# Fitting an antibody to a bacterial ester cyclase

The target, a bacterial ester cyclase, presents a surface where nonpolar side chains lie among charged ones. An antibody Fv must cover the nonpolar patches without cutting charges off from water and leaving them unpaired. All structures and binding effects described here are predictions; nothing has been measured.

Target sequence: MTSYFKAIRSAFDDRSIRRGIIIAEGQLVACQTWIEGTFVREFTMSPAGPLPPNGRRVIFDLINIFRFDDQGRLVEEWVRTDYRSFLRQLGAEGR

Starting design: VH: EVKLEESGAELVRPGASVTLSCAASGYIFTNAAMHWVKQPPVGGLEWIGTLFDNIDFAAYNQNFKGRATLTADKSSSTAYMELRSLTSEDSAVYYCTRGGEQKGLFFGIKALDYWGQGTSVTVSS VL: DIQMTQSPSSLSASLGGKVTITCQSSQDVRDRLGWYQHKPGKGPRLLIHYASNLQPDIPSRFSGSGSGRDYSFSISNLEPEDTATYYCLQYYRLPLTFGAGTKLELK

Predicted structure:
Amino acid sequence: MTSYFKAIRSAFDDRSIRRGIIIAEGQLVACQTWIEGTFVREFTMSPAGPLPPNGRRVIFDLINIFRFDDQGRLVEEWVRTDYRSFLRQLGAEGR
Amino acid sequence: EVKLEESGAELVRPGASVTLSCAASGYIFTNAAMHWVKQPPVGGLEWIGTLFDNIDFAAYNQNFKGRATLTADKSSSTAYMELRSLTSEDSAVYYCTRGGEQKGLFFGIKALDYWGQGTSVTVSS
Amino acid sequence: DIQMTQSPSSLSASLGGKVTITCQSSQDVRDRLGWYQHKPGKGPRLLIHYASNLQPDIPSRFSGSGSGRDYSFSISNLEPEDTATYYCLQYYRLPLTFGAGTKLELK
């Protein structure tokens, strides 16, 4: 899922990424992540499809889980967030 | 076999509200978004909104925002559309239609691959 | 919003012939373009998704092509059952937008 963070880099300016709690067990890593940025280009990795920019500063509060193989390569990634807050901040008209 | 079964025809007065239902079967309900489409007596098809029921988020056509509400009952695999403040311009056939099935957290919009039979709504003067 | 311009608005054609319908989008829709057949009293039927991929059980005489902003849909070997209204739909980005439709009649 390296394409998710690539999509973030492509769509947002003035980005910051912070990690909070990091837990590792074997080949799994779980972490808290905050991504902040200004939404200035199309974001393609939305659950509601691609979204046009709205110029707003947004903050995403994420949980990531990464799984690595024996050679240290990322082979799986899961991301969870409050998708309603996420989509609302990006201007995808919610209910 | 995928089926979308829509509720029956409605005759309503101006200013009233109507709630249309769409009972889905033959697939896992949360694996596909549900869309609603209007067909007026004259003219083409107009998208009303989409319910992404896997994340409980609805998006609406600007022309219907504030008047339409999309919901679902996941236990019965049934989608609902409420339209409020009806006028004669709302007289139309209304379709529910699903986006193609997909799994995972990040996916684009899929083509509308199955459609209900349509519900006729007539707003009488 | 992405506007879809569909041409022509109506067609009249002979059995066994071929027709072509076009849709132009105001922005690149990345092949997220579907073609639908709509007959009175029934829900629309998806014929082609992703610009050129036939749905299961759709005859190969239906075809789609194009990319970017310019898409075409053709029916060859026209049969009486092909009398219908045809629509394109872009599903790249919300709001979903349909072309205005093409009414096909067979002589």

Numbering is sequential along each chain. Antibody residues are marked VH or VL, and all others belong to the target. Each trial is compared with the baseline, the best design so far, which is initially the starting design.

## Trial 1

What does VH Phe106Trp, a larger ring in CDR-H3, do?

Result: The edit is computed to be unfavorable and is dropped. Phenylalanine has no steady target contact here, and the tryptophan variant cannot be placed with confidence, so the contacts offer no explanation.

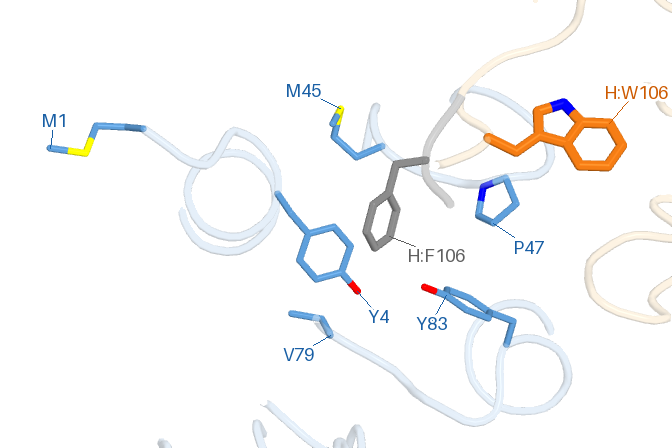
VH Phe106Trp with target Tyr4, Met45 and Tyr83, showing the old side chain in gray, the new one in orange and the target in blue. Throughout, dashed lines are the polar contacts of just the one model drawn; the description keeps to bonds found in a majority of the models.

## Trial 2

How does VH Phe57Lys, a positive charge in CDR-H2, fare?

Result: It is computed to be strongly unfavorable, and the baseline stands. The phenylalanine lies against Arg84, Leu87, Ala92, Glu93 and Gly94; with lysine, no reliable pose emerges. Repulsion from Arg84 is a plausible cause.

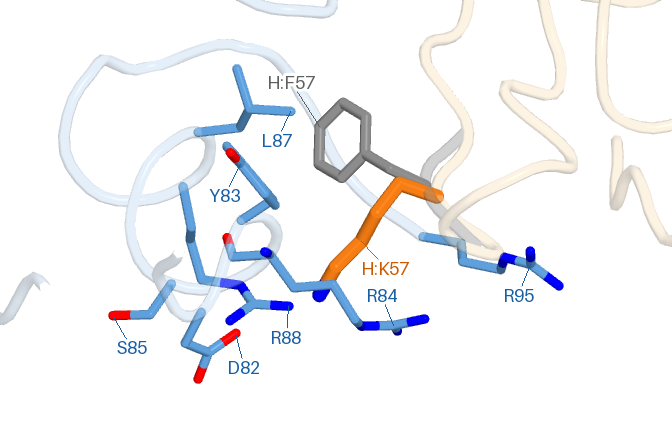
VH Phe57Lys, overlaid on the baseline pose, with target Arg84, Leu87 and Arg88.

## Trial 3

What about the opposite charge, VH Phe57Glu?

Result: This edit is computed to be neutral and is not kept. Glutamate trades the ring's packing for a salt bridge with Arg84. The pose shifts: VH Ile55 moves from Pro47 to Arg84, VH Phe52 reaches Pro47, and VH Ala58 and Tyr60 stop packing on Arg95. Since glutamate is tolerated, lysine's cost probably reflects its charge more than the missing ring.

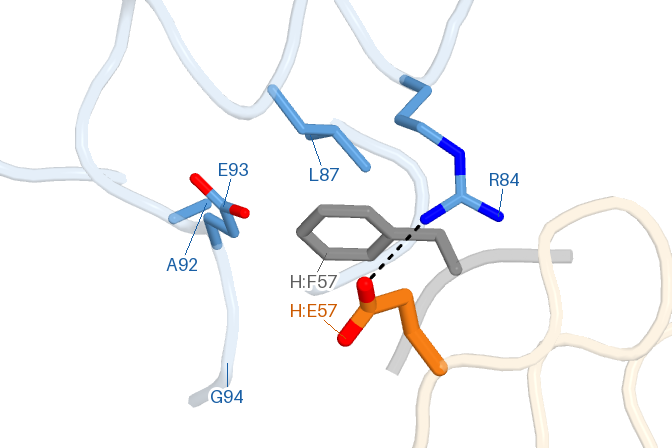
VH Phe57Glu with target Arg84, Leu87 and Glu93.

## Trial 4

What happens when VH Phe57Lys is paired with VH Leu105Ile in CDR-H3?

Result: The pair is computed to be strongly unfavorable and is discarded. The baseline's contacts, including VH Leu105 against Tyr83, give way to an uncertain pose. Lysine alone does similar damage, so isoleucine's own effect remains unknown.

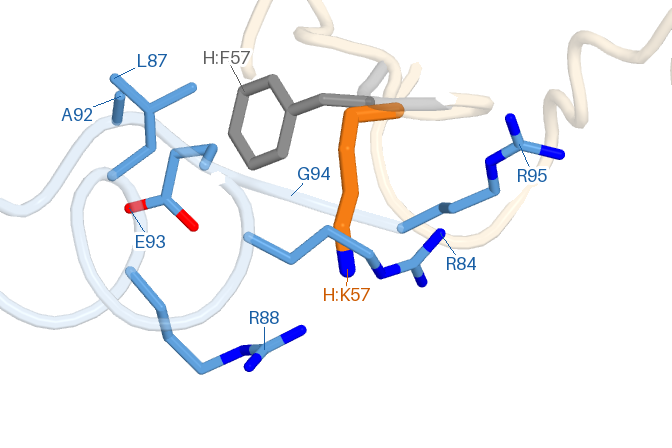
VH Phe57Lys from the paired edits, overlaid on the baseline pose, with target Arg84, Leu87 and Arg95.

## Trial 5

What follows from VH Phe107Tyr, which adds a hydroxyl in CDR-H3?

Result: The change is computed to be neutral, leaving the baseline in place. Phenylalanine only grazes Ser46 and Pro47, whereas tyrosine rests on Met45. Meanwhile VH Tyr60 leaves Arg95, so gain and loss may cancel.

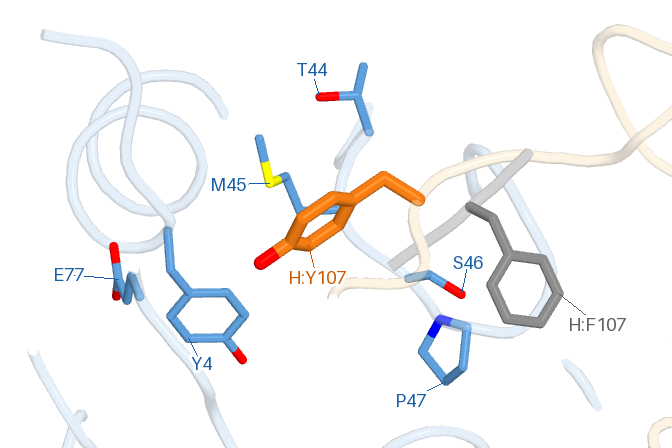
VH Phe107Tyr with target Met45, Ser46 and Pro47.

## Trial 6

How does an aromatic replacement, VH Leu105Phe, compare?

Result: It is computed to make little difference and is not adopted. Both side chains pack on Tyr83, suggesting that either nonpolar shape serves in this pose. Elsewhere, Arg95 loses its packing with VH Ala58 and its hydrogen bond to the VH Leu70 backbone.

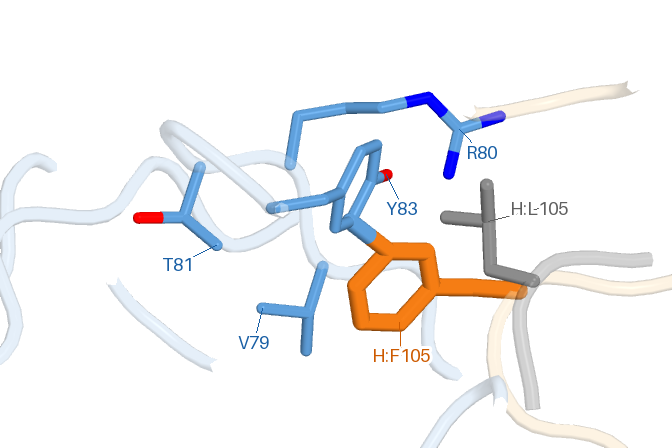
VH Leu105Phe with target Val79, Arg80 and Tyr83.

## Trial 7

What is the effect of VL Arg93Gly, which removes a CDR-L3 side chain?

Result: The removal is computed to be unfavorable, so arginine stays. It forms a salt bridge with Glu42 and lies against Pro50 and Pro52, while the glycine variant has no dependable pose. Lost charge, lost packing or a looser loop could each contribute.

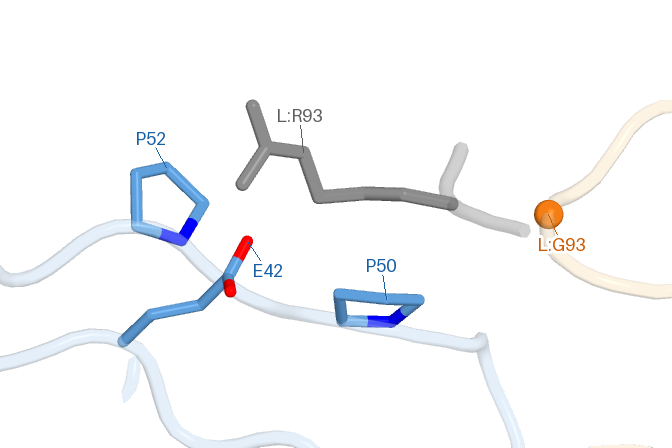
VL Arg93Gly with target Glu42, Pro50 and Pro52.

## Trial 8

What does VL Arg30Thr do in CDR-L1?

Result: The edit is computed to be neutral and is set aside. Arginine's salt bridge with Glu42 disappears, and the short threonine finds no lasting contact. VH Ala58, Tyr60 and Leu70 also lose contacts with Arg95. This bridge seems dispensable, perhaps because VL Arg93 also pairs with Glu42.

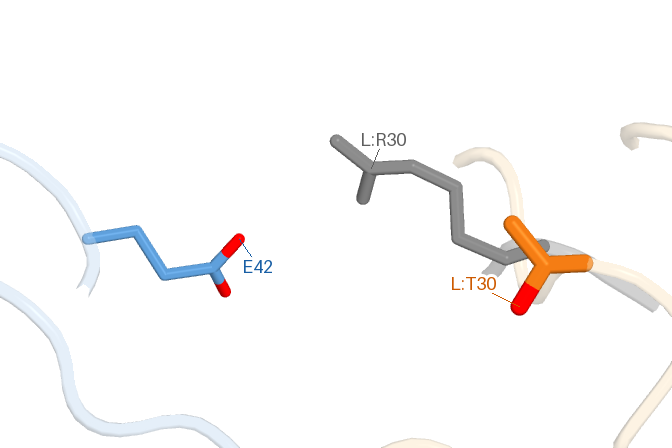
VL Arg30Thr with target Glu42.

## Trial 9

How does VL Arg30His fare at the same position?

Result: Histidine is computed to be neutral too, and the baseline is unchanged. It gives up the Glu42 bridge without a steady replacement. VH Phe57 leaves Gly94, and VH Ala58 and Tyr60 stop packing on Arg95. Both substitutions suggest that this salt bridge adds little.

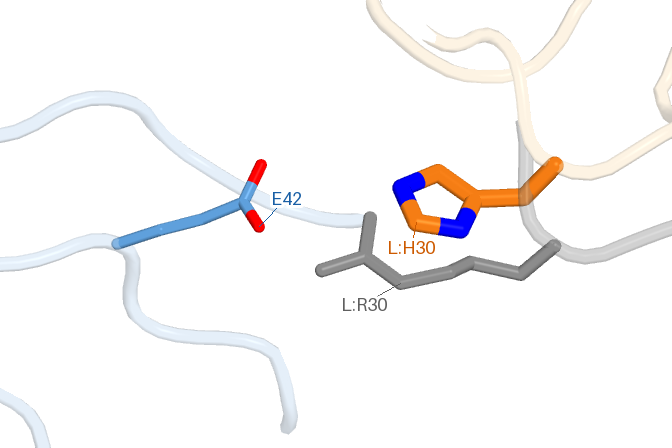
VL Arg30His with target Glu42.

## Trial 10

What comes of combining VH Phe57Ile with VL Tyr92His in CDR-L3?

Result: Together they are computed to be strongly unfavorable, and neither is kept. In the baseline, VH Phe57 covers the patch around Leu87, while VL Tyr92 hydrogen-bonds to Glu42 and packs on Glu42 and Pro50. The variant's pose is uncertain, and the cost cannot be assigned to either edit.

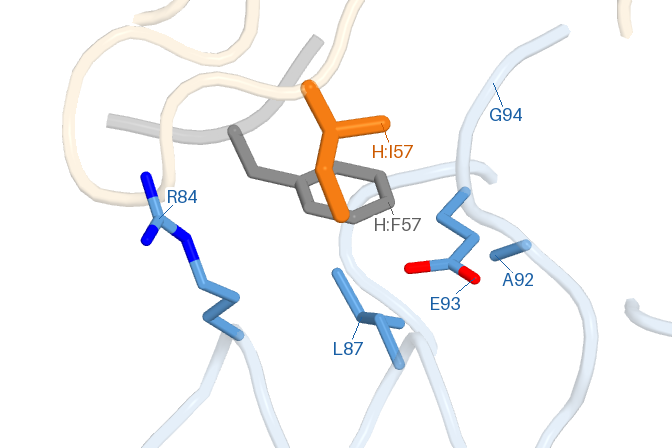
VH Phe57Ile with target Arg84, Leu87 and Ala92.

## Trial 11

What does a small polar residue do in VH Phe106Ser?

Result: Serine is computed to be unfavorable and is dropped. As with tryptophan, no trustworthy pose is found, although the original ring has no steady contact to lose. With larger and smaller replacements both costly, phenylalanine may suit the loop's shape.

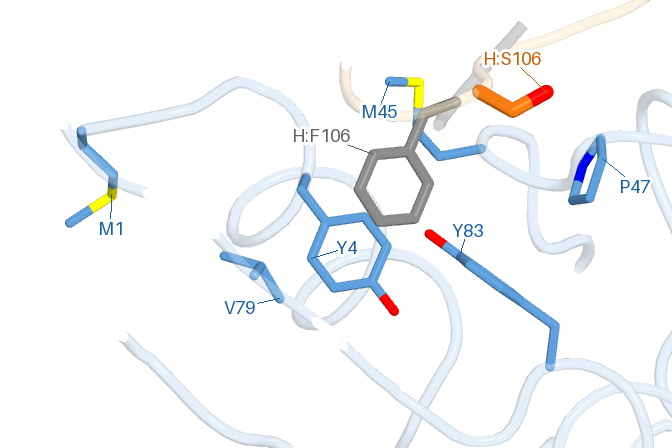
VH Phe106Ser with target Tyr4, Met45 and Tyr83.

## Trial 12

How does VH Asn54Glu, a negative charge in CDR-H2, affect the design?

Result: The edit is computed to be strongly favorable and becomes the baseline. Neither asparagine nor glutamate touches the target steadily, so direct contact does not explain the gain. The pose shifts, bringing VH Phe57 onto Pro47, VH Leu105 onto Thr81 and VH Phe106 onto Ile8. VH Phe52 leaves Ala48, VH Phe57 leaves Ala92, and VL Tyr92 loses its hydrogen bond to Glu42. Long-range attraction to the target's arginines may encourage this new seating.

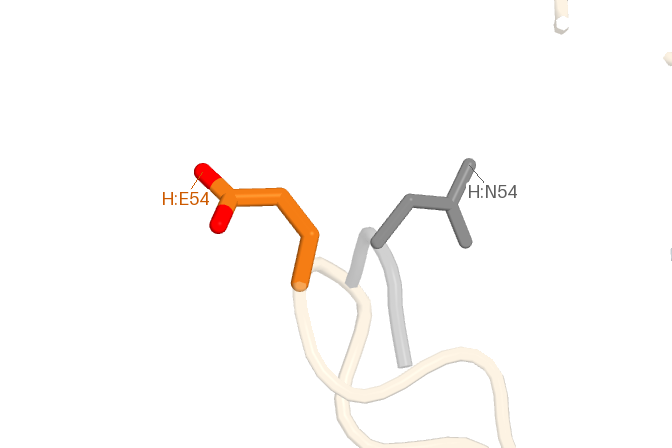
VH Asn54Glu, with no target residue near enough to be drawn.

## Trial 13

What do VH Gly108Pro in CDR-H3 and VL Leu94Tyr in CDR-L3 do together?

Result: The combination is computed to be favorable, and both edits enter the baseline. Glycine merely brushes Met45 and Ser46, whereas proline packs on Met45 and may stiffen the loop. Tyrosine rests on Ala48, as leucine does. Their separate contributions are unknown.

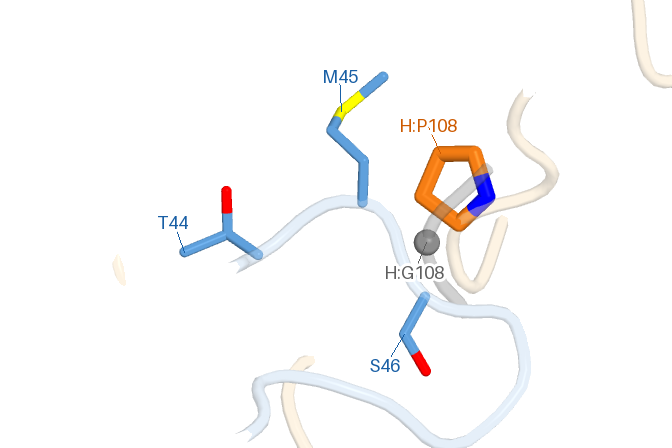
VH Gly108Pro with target Thr44, Met45 and Ser46.

## Trial 14

How does VH Ala58Trp in CDR-H2 fare alongside VH Phe106Met?

Result: This pair is computed to be unfavorable, and the baseline holds. Alanine only skims Arg95; tryptophan packs on Gly94 and shares a backbone hydrogen bond with Arg95. VH Phe106 by now nestles among Tyr4, Ala7, Ile8, Phe43, Met45 and Phe86, and methionine keeps all but Ala7.

Elsewhere, the VH Gly104 backbone bonds to Tyr83 and VH Phe107 reaches Pro47, but VH Phe57 leaves Pro47 and VH Leu105 leaves Arg80. Flexible methionine may fill the pocket less well than a ring, though the tryptophan could equally be responsible.

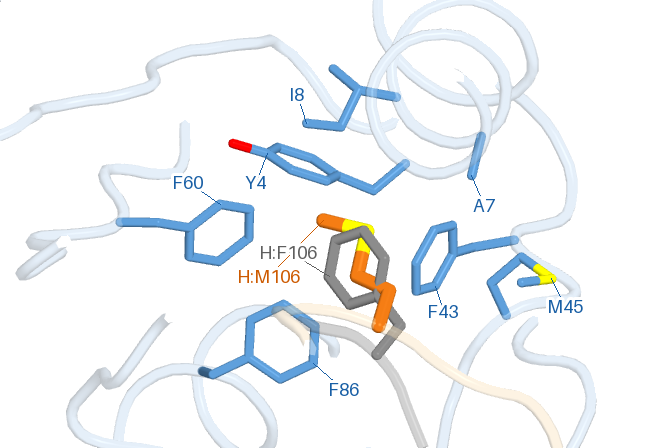
VH Phe106Met with target Tyr4, Ile8, Phe43, Met45 and Phe86.

## Trial 15

What does VL Tyr92Leu, an aliphatic replacement, do?

Result: Leucine is computed to be favorable and joins the baseline. Both residues pack on Pro50, and tyrosine no longer has its Glu42 hydrogen bond to give up. Across the interface, VH Glu54 gains a salt bridge with Arg80 and VH Phe57 packs on Leu87. The smaller nonpolar side chain may let the whole Fv settle better.

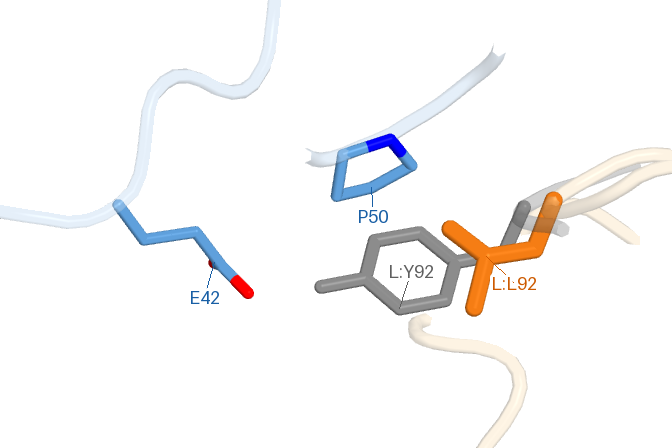
VL Tyr92Leu with target Glu42 and Pro50.

## Trial 16

How does the more polar VL Leu92His compare?

Result: The swap is computed to be unfavorable, so leucine remains. Histidine still touches Pro50, and VL Arg93 regains its bridge with Glu42, but the VH Glu54 bridge to Arg80 and the VH Phe57 packing on Leu87 are lost. Those contacts come and go with leucine, suggesting that this position influences the overall seating.

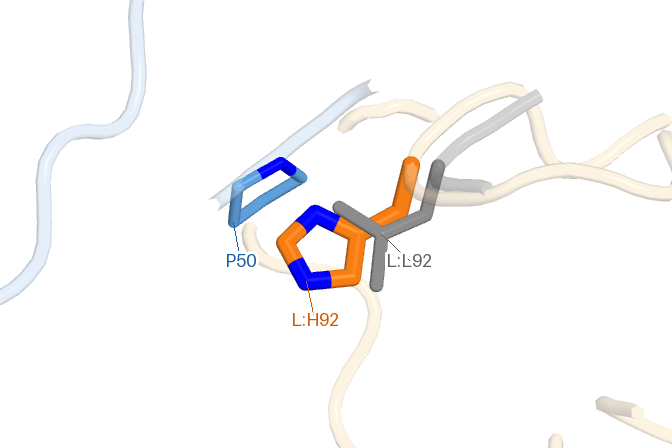
VL Leu92His with target Pro50.

## The best design

The best design comes from trial 15 and carries VH Asn54Glu, VH Gly108Pro, VL Tyr92Leu and VL Leu94Tyr. Relative to the start, it is computed to be strongly favorable, with a confidently predicted interface.

Final design: VH: EVKLEESGAELVRPGASVTLSCAASGYIFTNAAMHWVKQPPVGGLEWIGTLFDEIDFAAYNQNFKGRATLTADKSSSTAYMELRSLTSEDSAVYYCTRGGEQKGLFFPIKALDYWGQGTSVTVSS VL: DIQMTQSPSSLSASLGGKVTITCQSSQDVRDRLGWYQHKPGKGPRLLIHYASNLQPDIPSRFSGSGSGRDYSFSISNLEPEDTATYYCLQYLRYPLTFGAGTKLELK

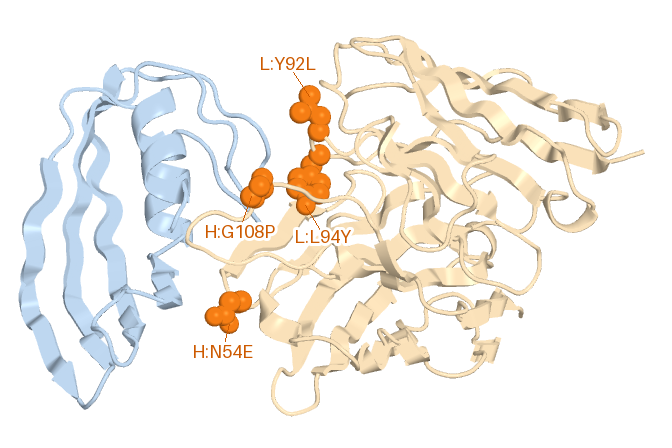
The whole final complex, with the target in pale blue, the binder in pale orange and side chains that differ from the start as orange spheres.

## What this target wants from a binder

The predictions favor a nonpolar CDR-H3 with acidic residues nearby in CDR-H2. VH Phe106 fills the pocket around Tyr4, Ile8, Phe43, Met45 and Phe86, while VH Leu105 packs on Tyr4, Leu62 and the strand from Val79 to Thr81. VH Glu54 pairs with Arg80, and VH Asp56 with Arg84.

Along the target's loop from Met45 to Pro50, the models favor mostly nonpolar cover: VH Phe57 on Pro47 and Ala48, VL Leu92 on Pro50, and the jointly tested VH Pro108 and VL Tyr94 on Met45 and Ala48. Arginine is worth keeping at VL 93, where it ends up hydrogen-bonded to the Pro50 backbone. In the starting pose, VL 30 and the packing on Arg95 appear forgiving.

The predictions argue against lysine at VH 57, tryptophan or serine at VH 106, glycine at VL 93, and histidine in place of leucine at VL 92.